Q: The target is an anti-sigma factor antagonist from Pseudomonadota, or possibly one domain of it, and the binder is a nanobody. Residues are numbered sequentially along each chain, not by an antibody scheme.

Target: MMQVDVRDDAGIVLIEPTGDIDGKTAPDFQDQVLVRVQPGARIVLNLARVPFMSSAGLRSMLLIYREAKSRGAKVVLAQVNKDIRGSMSATGFLSFFVVCDSVQDGMREAGG

Starting nanobody: EVQLVESGGGLVQAGGSLRLSCVASGIKDSDFLMAWYRQPPGNERDWVATILFDLTSYADSVKGRFTVSRDNAKNTLYLQMNSLEPEDTATYYCWDLFYDIWGQGTLVTVSS

Folding the sequences together gives this model.
């Protein structure tokens, strides 16, 4: 089971997974995020403690993106490391997400 | 069995056009993220274009000249390449994120 910390901060749901998101952990990560994707939800997904994301993790991100779009929810990514950014860029996936360098910027973006 | 098969490559003069096809078999869900990559001779495989649902994105080097599209009824991904340049010479591959599979590639040679 993957550790995912969740808290509400000024009407924004901050979700902070810890550890690699790969074939073993991606389903649990996905389920824990999706339960927060409510109509109109404002979510910051802070990846500061995620060193690695495999193609399985990217698939989970795809499904999260689809659900968020369907429900009018907003999911902002924060603190995505260089390797994960590279993987997202190499697949053209990066352009579909709002990505911020800090949680503070992510909170501001999700609130707007 | 899930397979991707590219076709449509060939020799073309600079300024010309080609349309590549990637037929996907064994795939049930049309909402996949699919992409085109290319590998120039002696170089690494580079991202070209991505389609996700009705959204598209392109590498800067091909923006405005290449168009990615998909026919879900035929499970076929297309890449329309216009205003081709010698620098577009490469083996072109299609990729499906959900199954993490690649096609065998189709060679495009652009002569001056």
């Amino acid at each position: 089971m993957m550790q995912v910390d969740v808290r509400d901060d000024a009407g924004i749901v901050l979700i902070e997974p810890t550890g690699d998101i790969d074939g073993k952990t991606a389903p649990d990560f996905q389920d824990q995020v999706l339960v927060r994707v409510q109509p109109g939800a404002r979510i910051v997904l802070n990846l500061a403690r995620v060193p690695f994301m495999s193609s399985a993790g990217l698939r989970s991100m795809l499904l999260i993106y689809r659900e968020a779009k369907s429900r009018g929810a907003k999911v902002v990514l924060a603190q995505v490391n260089k390797d994960i950014r590279g993987s997202m860029s190499a697949t053209g996936f990066l352009s579909f997400f709002v990505v911020c360098d800090s949680v503070q910027d992510g909170m501001r973006e999700a609130g707007g | 069995e899930v397979q991707l098969v590219e076709s449509g490559g060939g020799l073309v003069q600079a300024g010309g056009s080609l349309r590549l096809s990637c037929v996907a078999s064994g795939i049930k869900d049309s909402d996949f993220l699919m992409a085109w990559y290319r590998q120039p001779p002696g170089n690494e495989r580079d991202w070209v274009a991505t389609i996700l649902f009705d959204l598209t994105s392109y590498a800067d080097s091909v923006k405005g000249r290449f168009t990615v599209s998909r026919d879900n009824a035929k499970n076929t991904l297309y890449l329309q390449m216009n205003s081709l340049e010698p620098e577009d010479t490469a083996t072109y591959y299609c990729w499906d994120l959900f199954y993490d599979i690649w096609g065998q590639g189709t060679l495009v040679t652009v002569s001056s």

What is the site like?

A: It is mostly helical. Hydrophobic target residues such as Leu62, Phe93 and Phe96 share it with Tyr65 and the positively charged Arg59, Arg66 and Lys69. However plausible they seem, the structures and binding effects here are computed predictions, not measurements.

Q: Call the best design so far the template. The first trial is F98Y in CDR3, where Phe98 rests against target Arg59 and hydrogen-bonds to it through the backbone. What happens?

A: Predicted affinity is about the same, so Phe98 stays. Tyr98 makes the same contacts, suggesting that its hydroxyl adds little. Elsewhere, binder Asp31 loses its salt bridge to target Arg66.

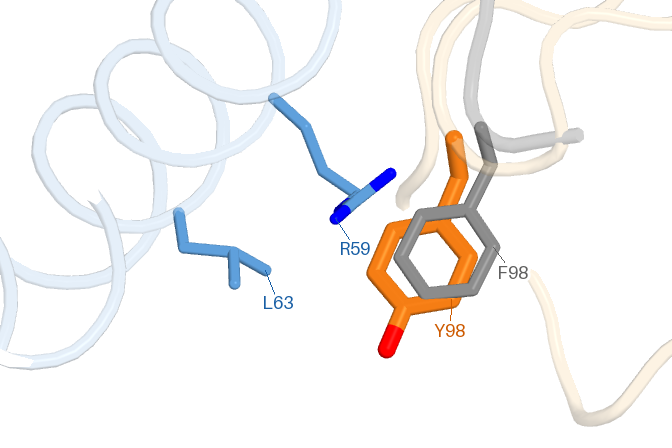
F98Y near target Arg59 and Leu63, with the old side chain gray, the new one orange and target residues blue. Each close-up shows one of several predicted models, with close polar atoms joined by dashes; the text goes by what most predictions agree on, which may be fewer bonds.

Q: In CDR2, Thr50 hydrogen-bonds to the backbone of target Thr91. What does T50Y do?

A: It is predicted to impair binding. The complex cannot be modelled reliably, so the new contacts are unknown, though a ring may be too bulky here.

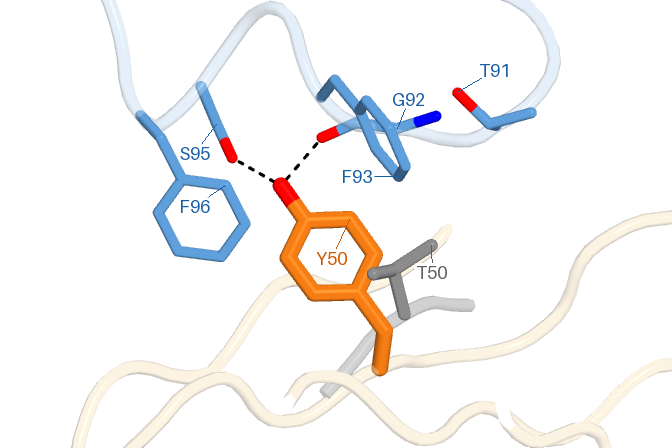
T50Y with target Thr91, Gly92, Phe93, Ser95 and Phe96.

Q: What about D31E in CDR1, where Asp31 forms that salt bridge with target Arg66?

A: It performs much like the template in silico and is not kept. Glu31 finds no lasting partner, so the bridge probably contributes little in this design.

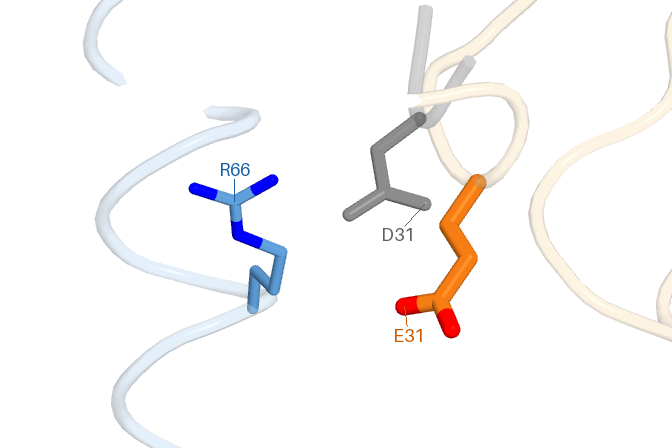
D31E beside target Arg66.

Q: And T50H, again replacing the threonine bonded to the backbone of target Thr91?

A: The variant is predicted to bind worse. As with tyrosine, its placement is uncertain. Both results suggest that this position suits a small hydrogen-bonding side chain, and Thr50 remains.

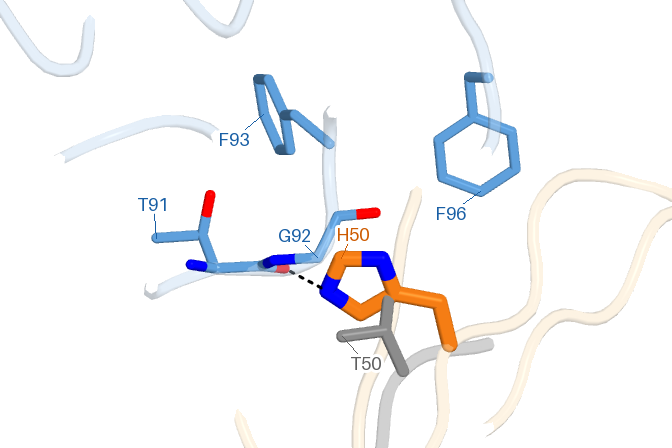
T50H with target Thr91, Gly92, Phe93 and Phe96.

Q: Leu55 in CDR2 lies against target Tyr65 and Phe96. How does L55D fare?

A: This mutation is predicted to improve binding and enters the template. Asp55 still touches target Phe96, while hydrogen-bonding to Tyr65 and forming a salt bridge with Lys69. Binder Leu52 also reaches target Phe93. The carboxylate probably satisfies polar groups that leucine cannot.

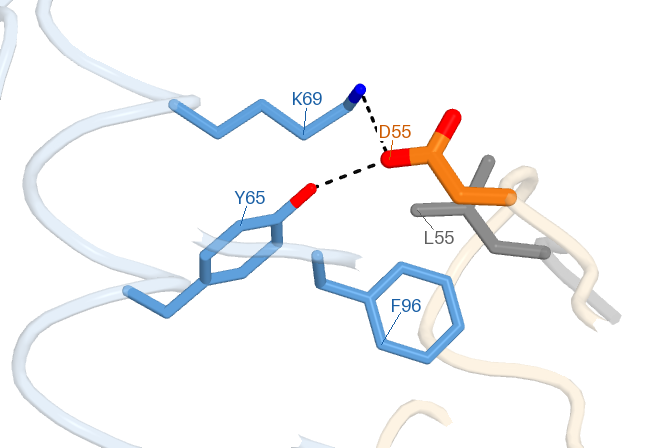
L55D with target Tyr65, Lys69 and Phe96.

Q: D55Q replaces that aspartate, with its links to target Tyr65, Lys69 and Phe96. What follows?

A: Predicted affinity is lower. Gln55 touches target Lys69 and Phe96, but the hydrogen bond and salt bridge are gone. A longer, neutral amide seems a poor substitute.

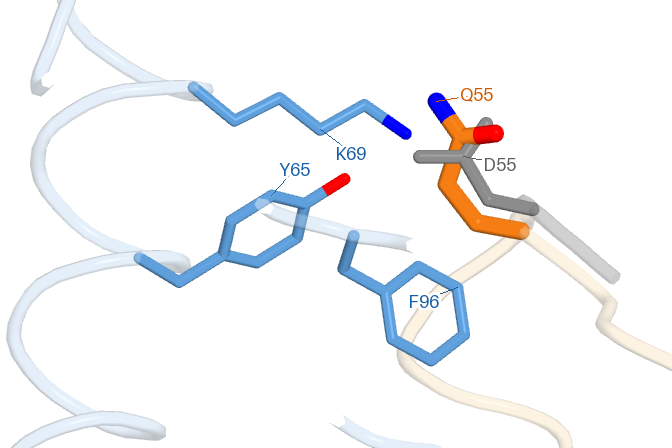
D55Q with target Tyr65, Lys69 and Phe96.

Q: Phe53 in CDR2 leans on target Tyr65 and Arg66. What comes of F53D?

A: Predicted binding hardly changes, and the template stands. Asp53 forms a salt bridge with target Arg66 but leaves Tyr65, while binder Asp29 loses its own bridge to that arginine. The gain and losses may cancel.

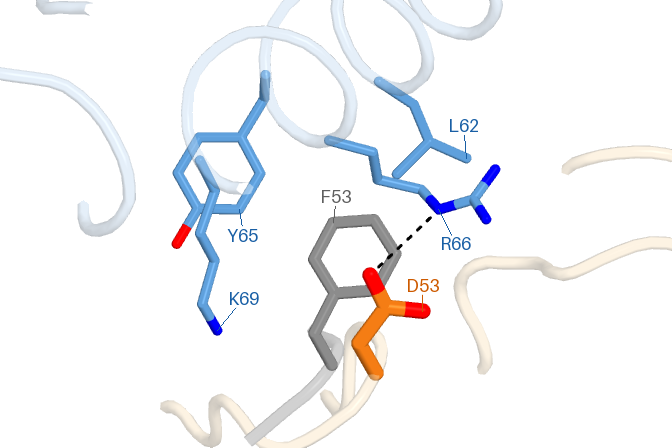
F53D with target Leu62, Tyr65, Arg66 and Lys69.

Q: What if binder Asp55, paired with target Lys69 and contacting Tyr65 and Phe96, undergoes D55S?

A: That underperforms in silico, so Asp55 stays. Ser55 hydrogen-bonds to target Tyr65 and Lys69 and touches Phe96, while binder Phe32 loses contact with target Leu62 and Arg66. Since leucine, glutamine and serine all trail aspartate, the negative charge probably matters.

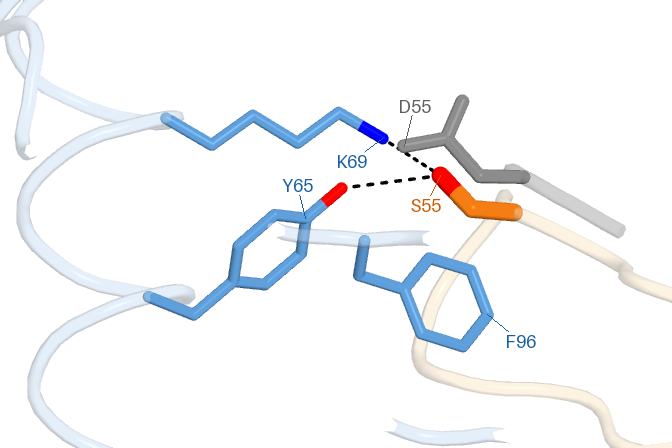
D55S with target Tyr65, Lys69 and Phe96.

Q: Leu52 in CDR2 sits among target Leu62, Tyr65, Phe93 and Phe96. How does L52N compare?

A: It is predicted to bind worse. Asn52 keeps only target Tyr65 and Phe96, and the bridge from binder Asp29 to target Arg66 disappears. A polar amide likely fits this hydrophobic patch poorly.

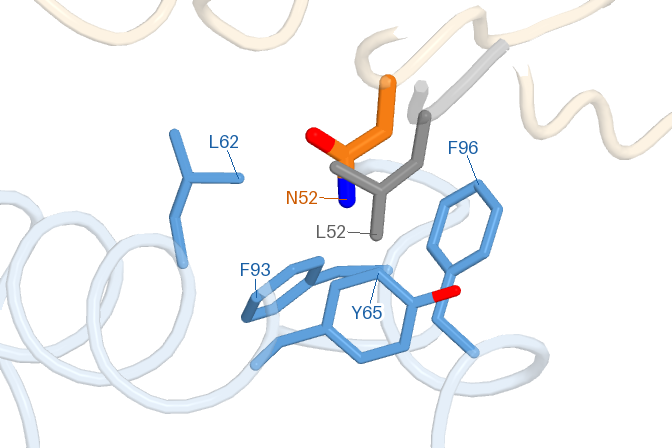
L52N with target Leu62, Tyr65, Phe93 and Phe96.

Q: Ser57 in CDR2 hydrogen-bonds to target Ser95 and touches Phe96. What is the effect of S57T?

A: It is roughly neutral in silico and is not adopted. Thr57 preserves these interactions, presumably because it also has a hydroxyl.

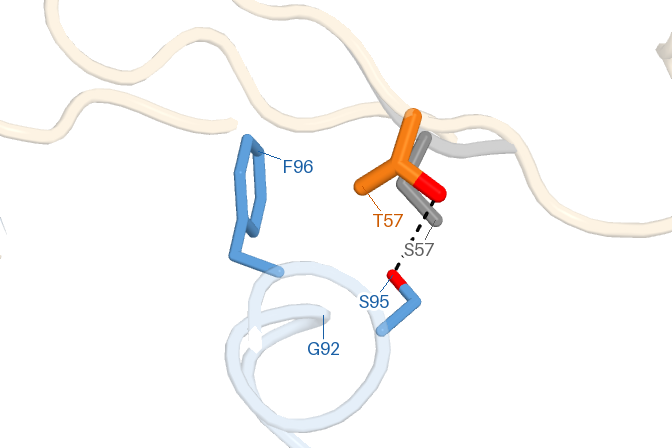
S57T with target Gly92, Ser95 and Phe96.

Q: And L33V in CDR1, where Leu33 contacts target Phe93?

A: Predicted affinity is similar, so Leu33 remains. Val33 touches target Leu62 instead. Binder Asp29, Phe32 and Leu52 lose contact with target Arg66, Leu62 and Phe93, respectively. The contacts do not explain why this costs so little.

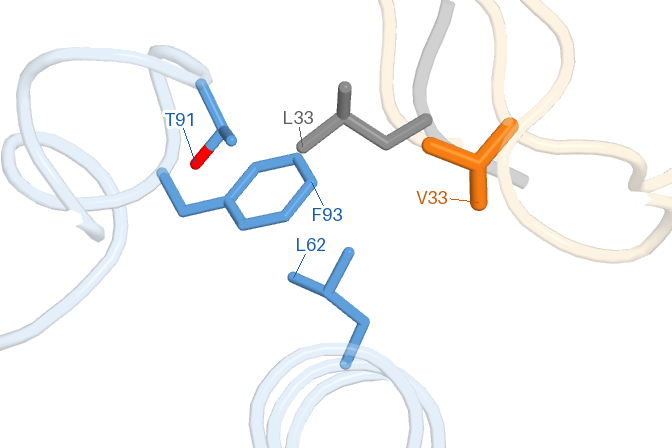
L33V with target Leu62, Thr91 and Phe93.

Q: Thr56 in CDR2 only grazes target Phe96. What does T56S do?

A: It leaves predicted binding about level and is not carried forward. Ser56 is just as peripheral, which may be why, although binder Ser57 gains a hydrogen bond to the backbone of target Gly92.

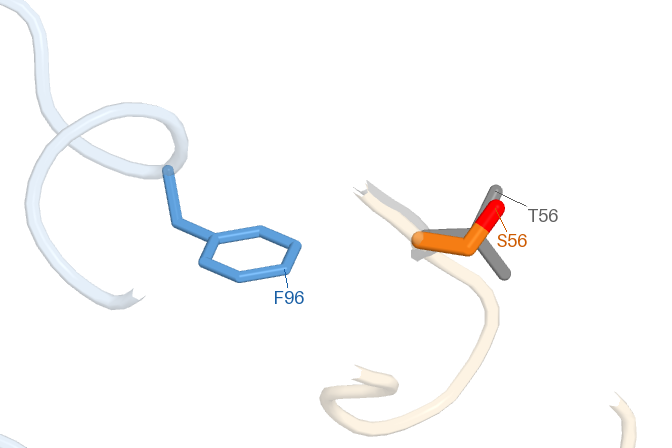
T56S beside target Phe96.

Q: Met34 in CDR1 has no consistent contact with the target. How does M34V turn out?

A: Predicted affinity is much higher, and Val34 joins Asp55 in the template. The valine merely brushes target Leu62, but other contacts shift. Binder Phe32 trades target Arg66 for Arg59, binder Leu97 gains target Ser55, and binder Leu33 loses target Phe93. The effect may be indirect, with the shorter, branched side chain changing how the loops sit.

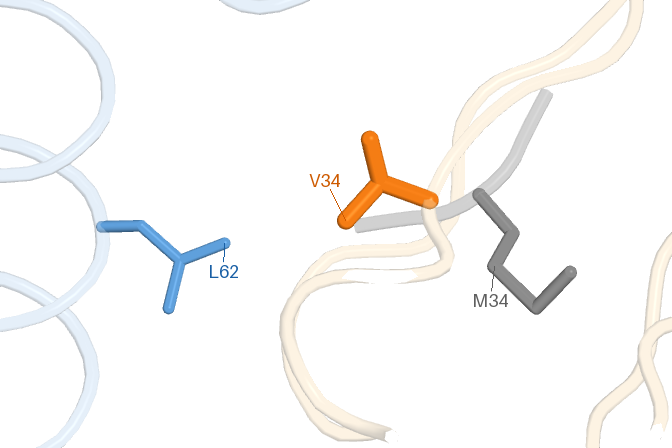
M34V beside target Leu62.

Q: In this template, binder Phe53 rests on target Arg66 and Lys69. What about F53L?

A: It outperforms the template in silico and takes its place. Leu53 keeps those contacts and adds target Tyr65, although binder Asp54 loses a salt bridge to target Lys69. Leucine may fit better than a rigid ring while offering nonpolar surface that aspartate lacks, though aspartate's trial uses an earlier template.

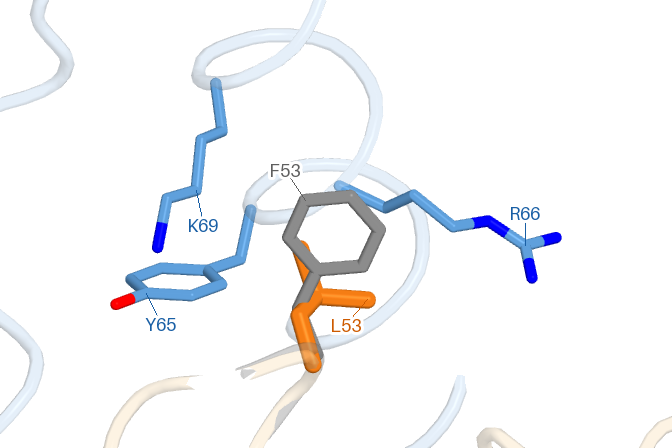
F53L with target Tyr65, Arg66 and Lys69.

Q: Phe32 in CDR1 now covers target Arg59, Leu62 and Leu63. What happens with F32K?

A: The mutation is predicted to impair binding severely. Lys32 makes no stable contact. Binder Trp47 and Leu97 also lose target Ala90 and Ser55, respectively, and binder Phe98 loses its backbone hydrogen bond to target Arg59. Lysine probably sacrifices hydrophobic packing while bringing positive charge to an already positive surface.

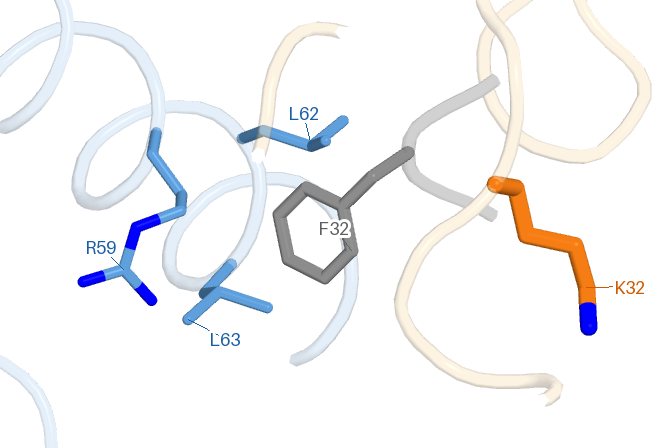
F32K with target Arg59, Leu62 and Leu63.

Q: How about S57D, at the binder serine that bonds to target Ser95 and touches Phe96?

A: No real change in binding is predicted, and Ser57 stays. Asp57 makes the same contacts as serine and threonine, with no salt bridge, so its charge apparently adds little here.

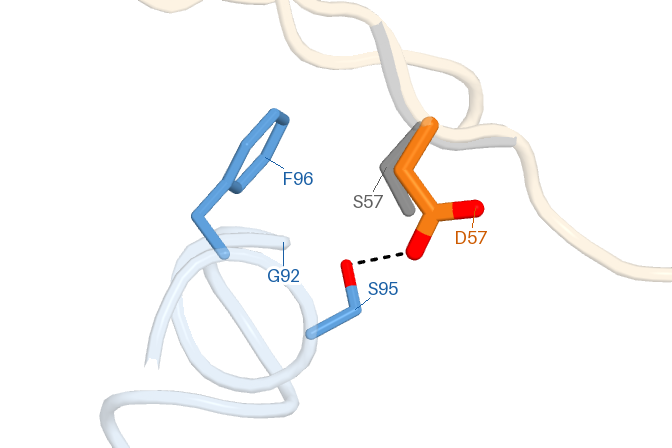
S57D with target Gly92, Ser95 and Phe96.

Q: Leu97 in CDR3 nestles among target Ser55, Leu58, Arg59, Leu62 and Phe93. What does L97M give?

A: A design predicted to bind far worse. Met97 keeps all those contacts except target Ser55, which hardly explains so large a drop. Leucine's branched shape may fill the space better than a flexible chain.

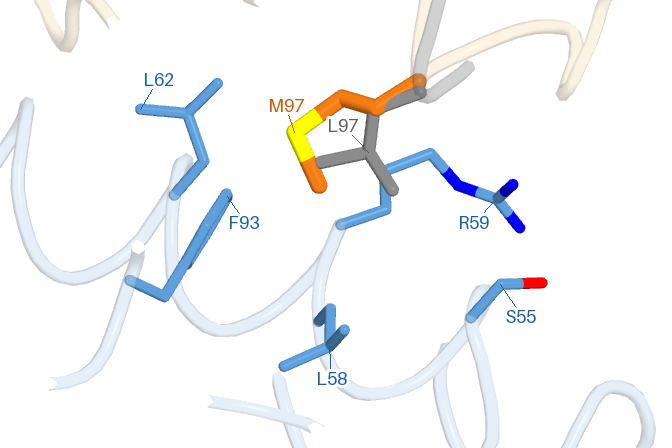
L97M with target Ser55, Leu58, Arg59, Leu62 and Phe93.

Q: Which design is best overall?

A: The one carrying M34V+F53L+L55D. It is predicted to bind far better than the start, with a confidently modelled interface.

Its sequence: EVQLVESGGGLVQAGGSLRLSCVASGIKDSDFLVAWYRQPPGNERDWVATILLDDTSYADSVKGRFTVSRDNAKNTLYLQMNSLEPEDTATYYCWDLFYDIWGQGTLVTVSS

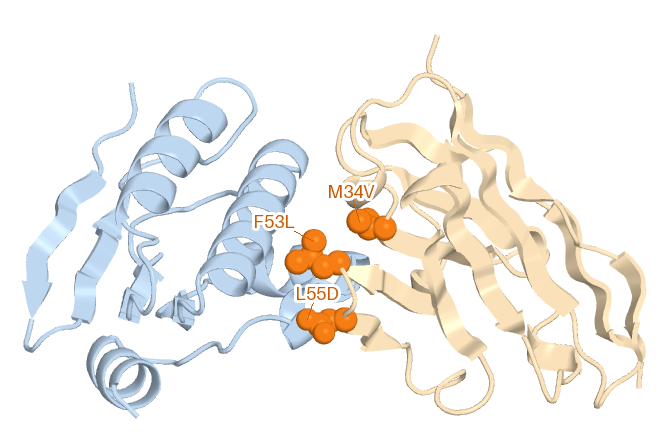
The final complex, with the target pale blue, the binder pale orange and the M34V+F53L+L55D side chains as orange spheres.

Q: What does this target want from a binder?

A: The predictions favor well-fitted hydrophobic side chains around target Leu62, supplied by binder Phe32, Leu52 and Leu97. They also favor binder Leu53 against target Tyr65, Arg66 and Lys69, and binder Val34, which seems to act indirectly.

Among polar residues, they favor binder Asp55 facing target Tyr65 and Lys69, and the small binder Thr50 at the backbone of target Thr91. Binder Asp29 and Asp31 pair with target Arg66, while framework Tyr37 and Trp47, both untested, meet target Ala90. Binder positions 31, 33, 56, 57 and 98 tolerate the mutations tried without clear gain.

In the binder, the predictions argue against rings at 50, a polar amide at 52, neutral residues at 55, lysine at 32 and even the seemingly conservative methionine at 97.